Student: A tyrosine in one of the target's loops meets both a strand and a helix of this 88-residue minibinder. The target is a DUF2922 domain-containing protein.

Target sequence: MARVLELLFLNQEGKQVSITLDDPIEPADPEAILQVMNKVIEKNVYTSSGGDFVSIKGARITERAVEVIELPAH

Starting binder: MEIELGNYILTAKIKRKREKDKNGKIIFIYEFEFELFRKGEKKPIRKFAIKVSARYYSEEEDEKKYEKVVELVIEIVIANFKKELEKQ

The predicted pose of the binder on its target:
């Protein structure tokens, strides 16, 4: 199962943008994550189609489940 | 590139692509492909990717921004792996 750490921000248009990292350490270290997300805002070096990252929305780990449908012979 | 982190080695391949945003302004998209190794091991214990974008203002400013882009990506990686790096 692929698990992804999503660092969620709002851009200048108020839209959600993210920085993602696959296969994160679990359990997450929320203080370390918050500190780096604050640096992302402070340094202001990243952008998106809707402008720069202006605030933190949150952080989460997401997982995608896959169900394989077995097809008959064709 | 290669970064030593205690008993681990972090390698990165960095690609930079030039694109235009919806307003026609130039942005650079940075794609990082990381592998984390324990020292002395040939197979990585983790592989992961990060993609970020930064605005282009001038060639001179772009070089300074490149360093900041890379440094901050590495800080994100280190923050995520901090407890793992400290256990071993």
């Amino acid at each position: 199962m692929a698990r992804v750490l999503e660092l969620l921000f709002l851009n200048q248009e108020g839209k959600q943008v993210s920085i993602t990292l696959d296969d994160p350490i679990e359990p997450a270290d929320p203080e370390a994550i918050l500190q780096v997300m604050n640096k992302v805002i402070e340094k202001n070096v990243y952008t998106s189609s809707g402008g720069d990252f202006v605030s933190i929305k949150g952080a989460r780990i997401t997982e995608r489940a896959v169900e394989v449908i077995e097809l008959p012979a064709h | 590139m290669e970064i030593e982190l205690g008993n681990y080695i972090l390698t990165a391949k960095i690609k930079r692509k030039r694109e235009k945003d919806k307003n026609g302004k130039i942005i650079f998209i940075y794609e990082f492909e990381f592998e984390l190794f324990r020292k002395g091991e040939k197979k990585p214990i983790r592989k992961f990717a990060i993609k970020v974008s930064a605005r282009y203002y001038s060639e001179e400013e772009d070089e300074k921004k490149y360093e900041k882009v890379v440094e901050l990506v590495i800080e994100i990686v280190i923050a995520n792996f901090k407890k793992e790096l400290e256990k071993q």

Tutor: That is the target's Tyr46. The binder also covers the target's nonpolar Ile19, Leu21, Val36 and Val40, and forms salt bridges with residues such as Asp23 and Lys39. All the structures and binding outcomes we discuss come from computation, and none is measured.

Student: What does Ser53→Leu/Arg55→Lys do? On the binder's strand, Ser53 pairs backbone to backbone with target Thr47, while Arg55 hydrogen-bonds to that threonine and forms a salt bridge with target Asp52.

Tutor: It is predicted to stabilize the complex greatly, and both mutations carry forward. Leu53 keeps the backbone bond and rests against Thr47. Lys55 keeps the salt bridge and bonds to the target backbone at Asn44 and Val45. A closer fit along this loop probably helps, though either mutation could be responsible.

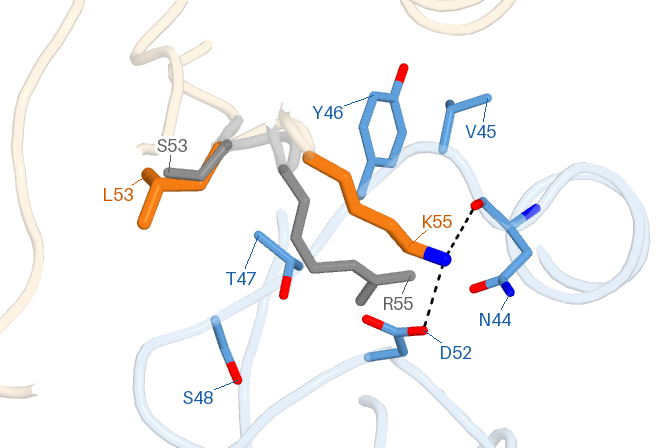
Ser53→Leu/Arg55→Lys near target Asn44, Thr47 and Asp52, with old side chains gray, new ones orange and target residues blue. Throughout, dashed lines are the polar contacts of just the one model drawn; only those that persist from model to model count as bonds in the text.

Student: On the helix, Ala79 touches target Ala32 and Val36, and Asn80 bonds to the backbone of target Ile25. How does Ala79→Trp/Asn80→Phe fare?

Tutor: It ranks far worse than the best design so far, and the binder cannot be placed reliably. The rings may be too bulky where the helix approaches the target.

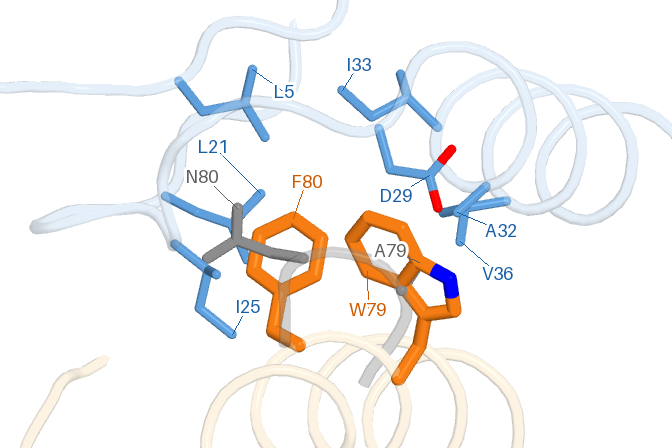
Ala79→Trp/Asn80→Phe with target Leu21, Ile25, Ala32 and Val36.

Student: And Val52→Ala/Leu53→Lys? Val52 lies against target Ile19 and Tyr46, and Leu53 against target Thr47.

Tutor: This variant underperforms badly in silico, leaving no trustworthy structure. Alanine offers less nonpolar surface and lysine adds charge, so either might loosen the strand's fit.

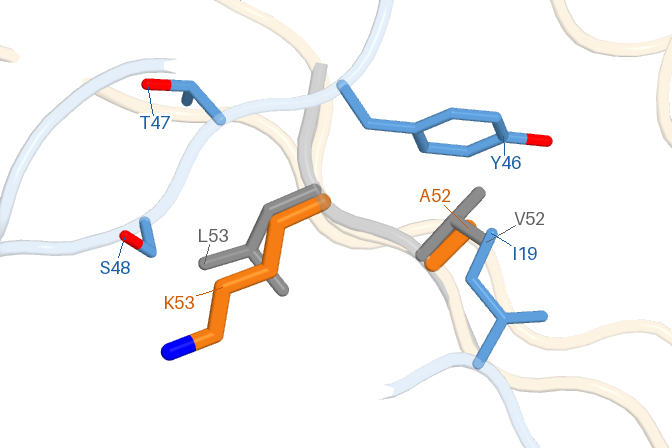
Val52→Ala/Leu53→Lys beside target Ile19, Tyr46 and Thr47.

Student: Binder Phe48 contacts target Leu21 and Asp22, and binder Lys68 contacts target Val45. What about Phe48→Lys/Lys68→Val?

Tutor: It is expected to reduce affinity sharply. Lys48 bonds to the backbone of target Asp23 but gives up the ring's contacts, while Val68 touches target Lys43 and Val45. Uncovering Leu21 is a plausible cause, although the helix also loses backbone hydrogen bonds to target Tyr46.

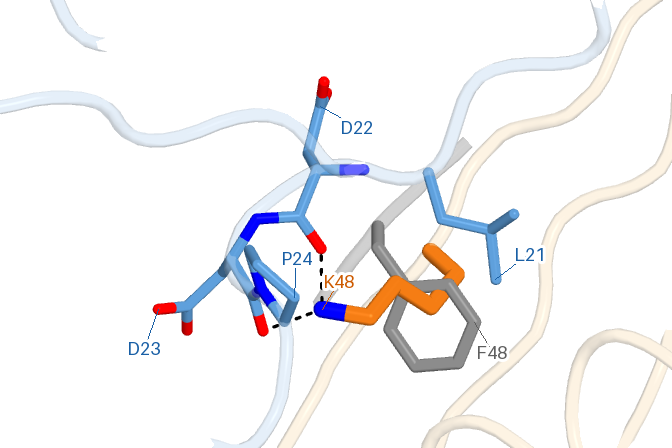
Phe48→Lys near target Leu21, Asp22 and Asp23.

Student: What happens with Ala49→Leu/Ala79→Leu? Ala49 only grazes the target strand around Thr20, and Ala79 sits against target Ala32 and Val36.

Tutor: The pair is far inferior by the score, and its binding geometry is uncertain. Crowding at position 79 is again a reasonable guess, but Leu49 could contribute.

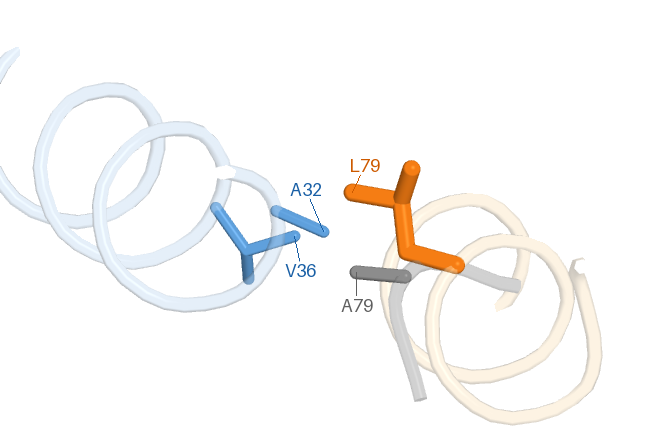
Ala79→Leu facing target Ala32 and Val36.

Student: Glu75→Trp/Ala79→Val puts valine at that same spot and replaces the glutamate that pairs with target Lys39. How does it rank?

Tutor: Far worse, with no dependable arrangement of the chains. Tryptophan cannot make the salt bridge, and even valine may be too large at 79. Its branching also suits a helix less well than alanine does.

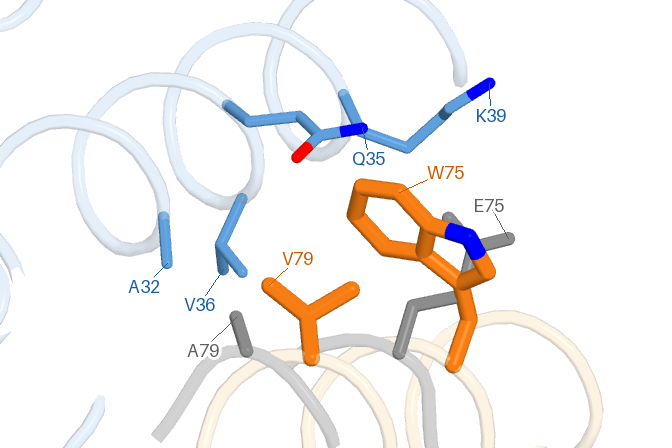
Glu75→Trp/Ala79→Val with target Ala32, Val36 and Lys39.

Student: Leu72 on the binder's helix nestles among target Lys39, Val40, Lys43 and Tyr46, while Ile50 on its strand touches target Leu21. What of Ile50→Met/Leu72→Trp?

Tutor: It is predicted to destabilize the complex severely. There is no reliable structure to inspect, but tryptophan may overfill the space that leucine occupies.

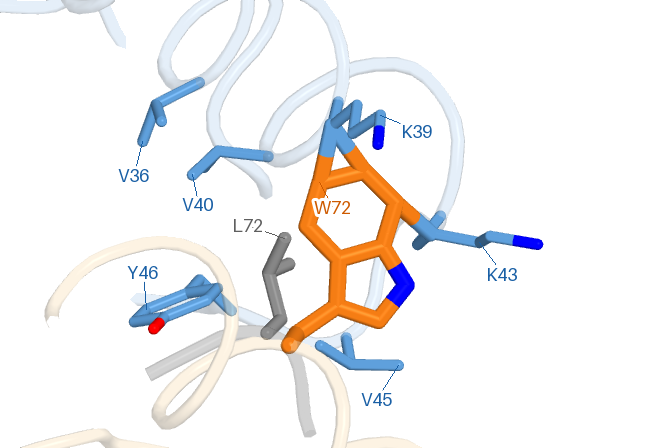
Leu72→Trp among target Lys39, Val40, Lys43 and Tyr46.

Student: And Ile50→Phe/Leu72→Gln, at the same positions?

Tutor: This also underperforms heavily in silico, and the binder's placement is unresolved. Glutamine would put a polar amide in largely nonpolar surroundings, though its effect cannot be separated from that of the ring at 50.

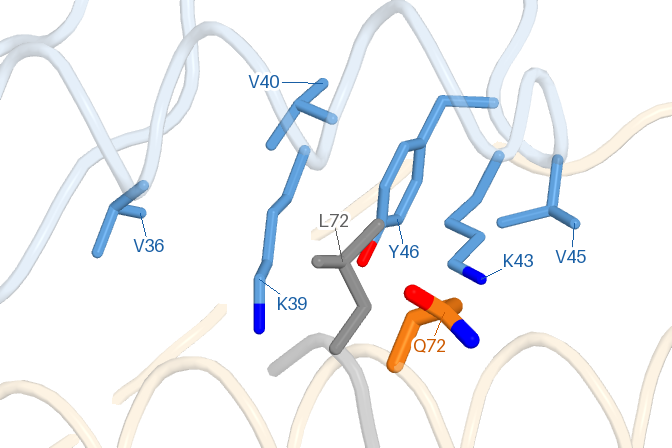
Leu72→Gln with target Val36, Val40 and Tyr46.

Student: Consider Lys68→Ile/Val73→Ala/Glu84→Tyr, all on the helix. Lys68 touches target Val45, the backbone of Val73 bonds to target Tyr46, and Glu84 now just brushes target Ile25.

Tutor: That variant ranks better and becomes the best design so far. Ile68 contacts target Lys43 as well as Val45, Ala73 keeps the backbone bond, and Tyr84 leans on Ile25. Added nonpolar contact at separate points along the helix may explain the gain, but no single mutation can claim it.

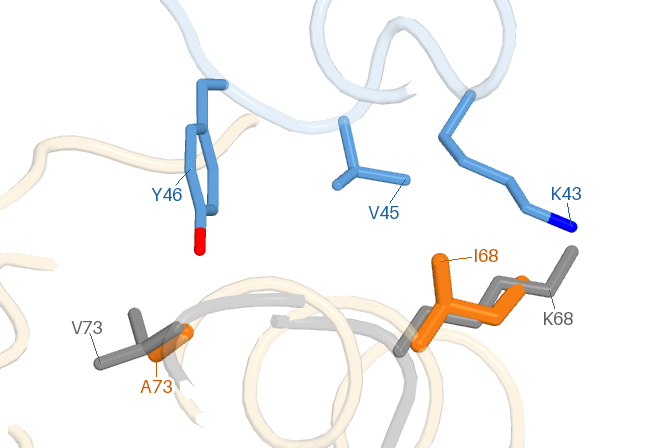
Lys68→Ile/Val73→Ala beside target Lys43, Val45 and Tyr46.

Student: What about Ala54→Leu/Lys65→Arg? Ala54 skims the target loop from Val45 to Thr47, and Lys65 hardly reaches Val45.

Tutor: It is inferior by the score and is dropped. Leu54 gains contact with target Tyr46 and Arg65 stays peripheral, but binder Lys55 loses its hydrogen bonding to target Asn44. The larger side chain at 54 may disturb its neighbor's fit.

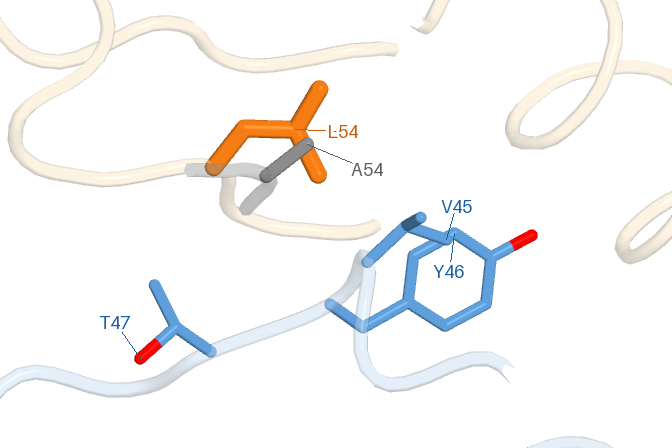
Ala54→Leu near target Val45, Tyr46 and Thr47.

Student: Binder Phe48 rests on target Leu21. Binder Asn80 touches target Leu21, Pro24 and Ile25, bonding to the Ile25 backbone. What does Phe48→Trp/Asn80→Ser do?

Tutor: It is expected to enhance affinity, and both mutations are kept. Trp48 spans Leu21 and Ile25 and hydrogen-bonds to the target backbone at Asp22 and Asp23, whereas Ser80 makes little contact. Tryptophan offers a broader ring and a hydrogen-bond donor, and serine may leave it room, so the two could work together.

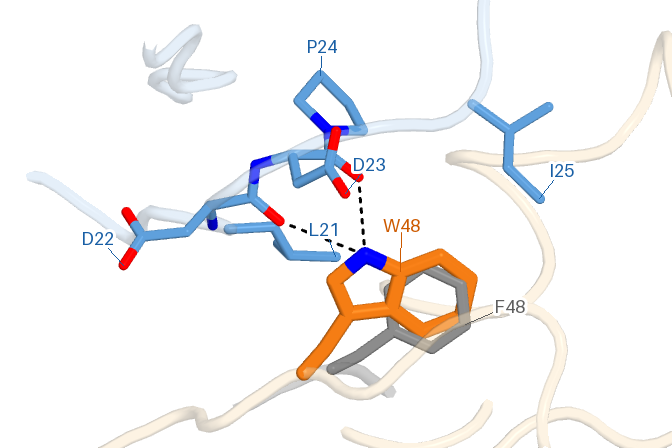
Phe48→Trp along target Leu21 through Ile25.

Student: Then how does Trp48→Arg/Leu72→Asn/Lys82→Phe compare? Besides that tryptophan, it replaces the leucine against target Lys39, Val40 and Tyr46, and the lysine against target Asp29 and Ala32.

Tutor: It ranks far worse. Arg48 loses target Ile25, Asn72 loses Lys39, and Phe82 loses Ala32. Binder Arg46 also lets go of target Asp23. Polar replacements at 48 and 72 probably cover the target's nonpolar surface poorly, though the blame cannot be divided.

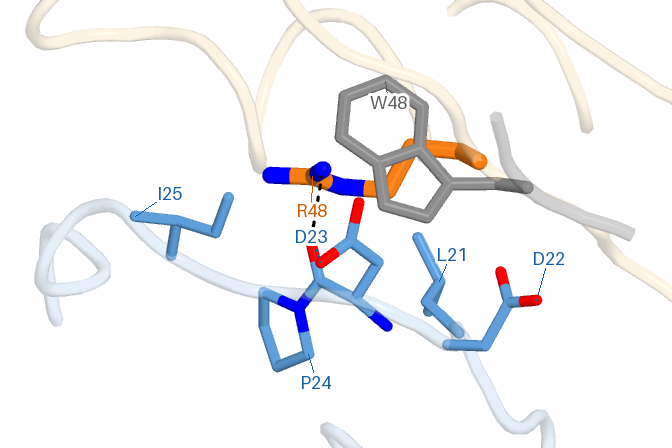
Trp48→Arg with target Leu21, Asp23 and Ile25.

Student: And Ile50→Ala/Ala73→Tyr/Lys82→Arg? Ile50 touches target Leu21, Ala73 bonds through its backbone to target Tyr46, and Lys82 meets target Asp29 and Ala32.

Tutor: The variant ranks about level, so the best design so far stands. Ala50 has no lasting contact and Arg82 keeps only Ala32, but Tyr73 settles against target Ile19 and Tyr46. Bulk gained at 73 may offset bulk lost at 50.

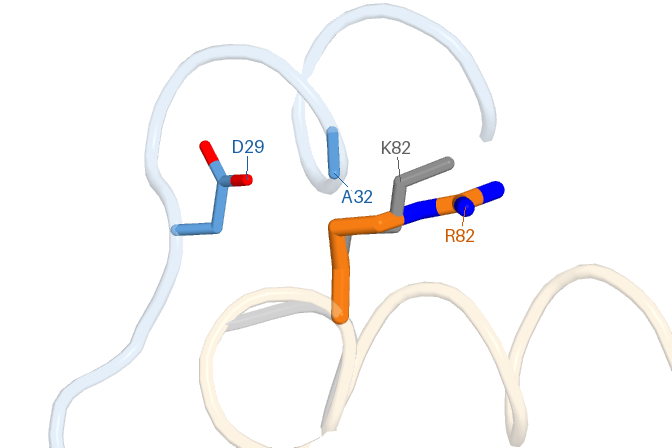
Lys82→Arg beside target Asp29 and Ala32.

Student: What follows from Ala49→Gly/Lys64→Glu/Glu75→Asp? Ala49 grazes target Thr20, Lys64 has no consistent target partner, and Glu75 lies against target Lys39 in a salt bridge.

Tutor: Predicted affinity is essentially unchanged, and the mutations are not retained. Asp75 preserves the salt bridge with less side-chain contact, while Gly49 and Glu64 add little to the interface. Charge may matter more than length at 75.

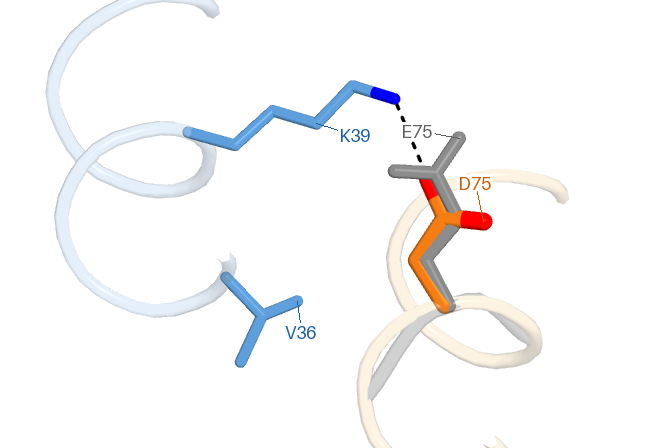
Glu75→Asp near target Val36 and Lys39.

Student: Binder Trp48 covers target Leu21 and Ile25, and binder Phe81 also touches Ile25. How about Trp48→Lys/Phe81→Met?

Tutor: It underperforms in silico. Met81 still reaches Ile25, and Lys48 bonds to the target backbone at Asp22 and Asp23, but the ring's nonpolar contacts vanish. Binder Arg46 also loses its bond to the Asp23 backbone. This suggests that hydrogen bonds alone cannot replace an aromatic surface at 48.

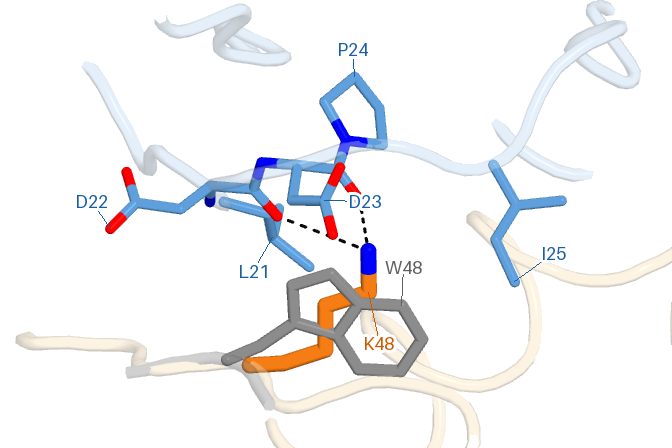
Trp48→Lys with target Leu21, Asp22, Asp23 and Ile25.

Student: Ile68→Val/Glu75→Asp shortens the side chain touching target Lys43 and Val45, and the one paired with target Lys39. What is the result?

Tutor: It is roughly tied by the score and is not adopted. Val68 keeps both partners and Asp75 keeps the salt bridge. Since valine seems tolerated at 68, the earlier loss with Phe48→Lys/Lys68→Val more likely arises at 48.

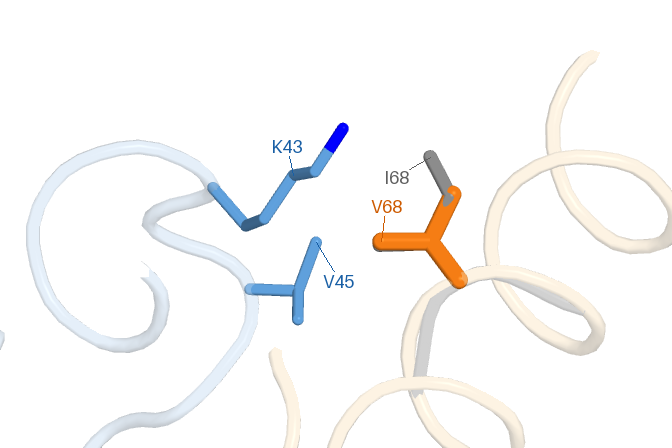
Ile68→Val facing target Lys43 and Val45.

Student: What about Lys22→Arg/Arg46→Asn? Lys22, in a binder loop, brushes target Ser49. Arg46, on the strand, touches target Ile25 and holds target Asp23 by a salt bridge and a bond to its backbone.

Tutor: The ranking hardly moves, so neither mutation is kept. Arg22 makes no steady contact. Asn46 retains the backbone bond and the Ile25 contact without the salt bridge, and binder Trp48 loses its hydrogen bonds to the target. The contacts do not explain why those losses cost so little.

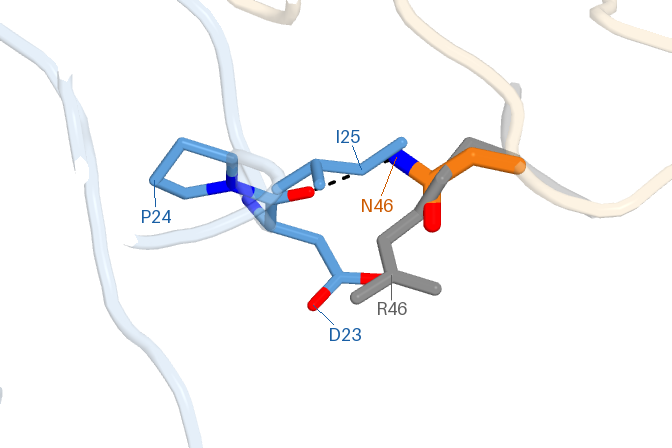
Arg46→Asn near target Asp23, Pro24 and Ile25.

Student: Which design is best overall?

Tutor: The one combining Ser53→Leu/Arg55→Lys, Lys68→Ile/Val73→Ala/Glu84→Tyr and Phe48→Trp/Asn80→Ser. It ranks far better than the start, and its interface is predicted with confidence.

Final binder: MEIELGNYILTAKIKRKREKDKNGKIIFIYEFEFELFRKGEKKPIRKWAIKVLAKYYSEEEDEKKYEIVVELAIEIVIASFKKYLEKQ

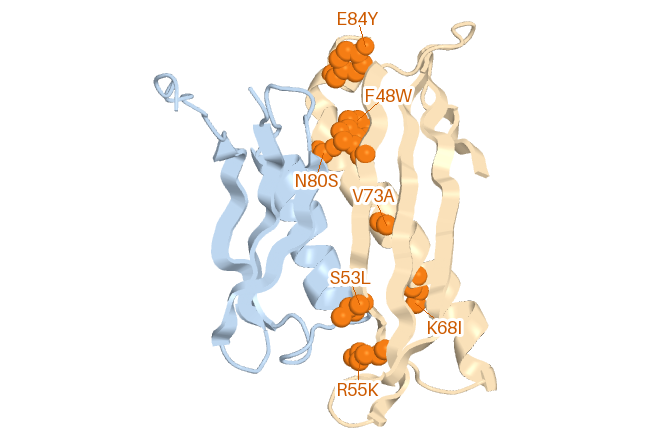
The whole final complex, with the target pale blue, the binder pale orange and side chains that differ from the start as orange spheres.

Student: So what does this target want from a binder?

Tutor: Along the binder's strand, the predictions favor an aromatic residue at 48 over target Leu21 and Ile25, best as tryptophan paired with serine at 80. They also favor Val52 against target Ile19 and Tyr46, with Leu53 and Lys55 bonding to the backbone of the target's loop.

Along the helix, they favor isoleucine or valine at 68, leucine at 72 beside target Val40 and Tyr46, an acidic residue at 75 for target Lys39, alanine at 79 against target Ala32 and Val36, and tyrosine at 84 over target Ile25.

Because the mutations come in groups, each preference is an inference. The patterns to avoid are lysine or arginine at 48, a polar or oversized residue at 72, and anything larger than alanine at 79.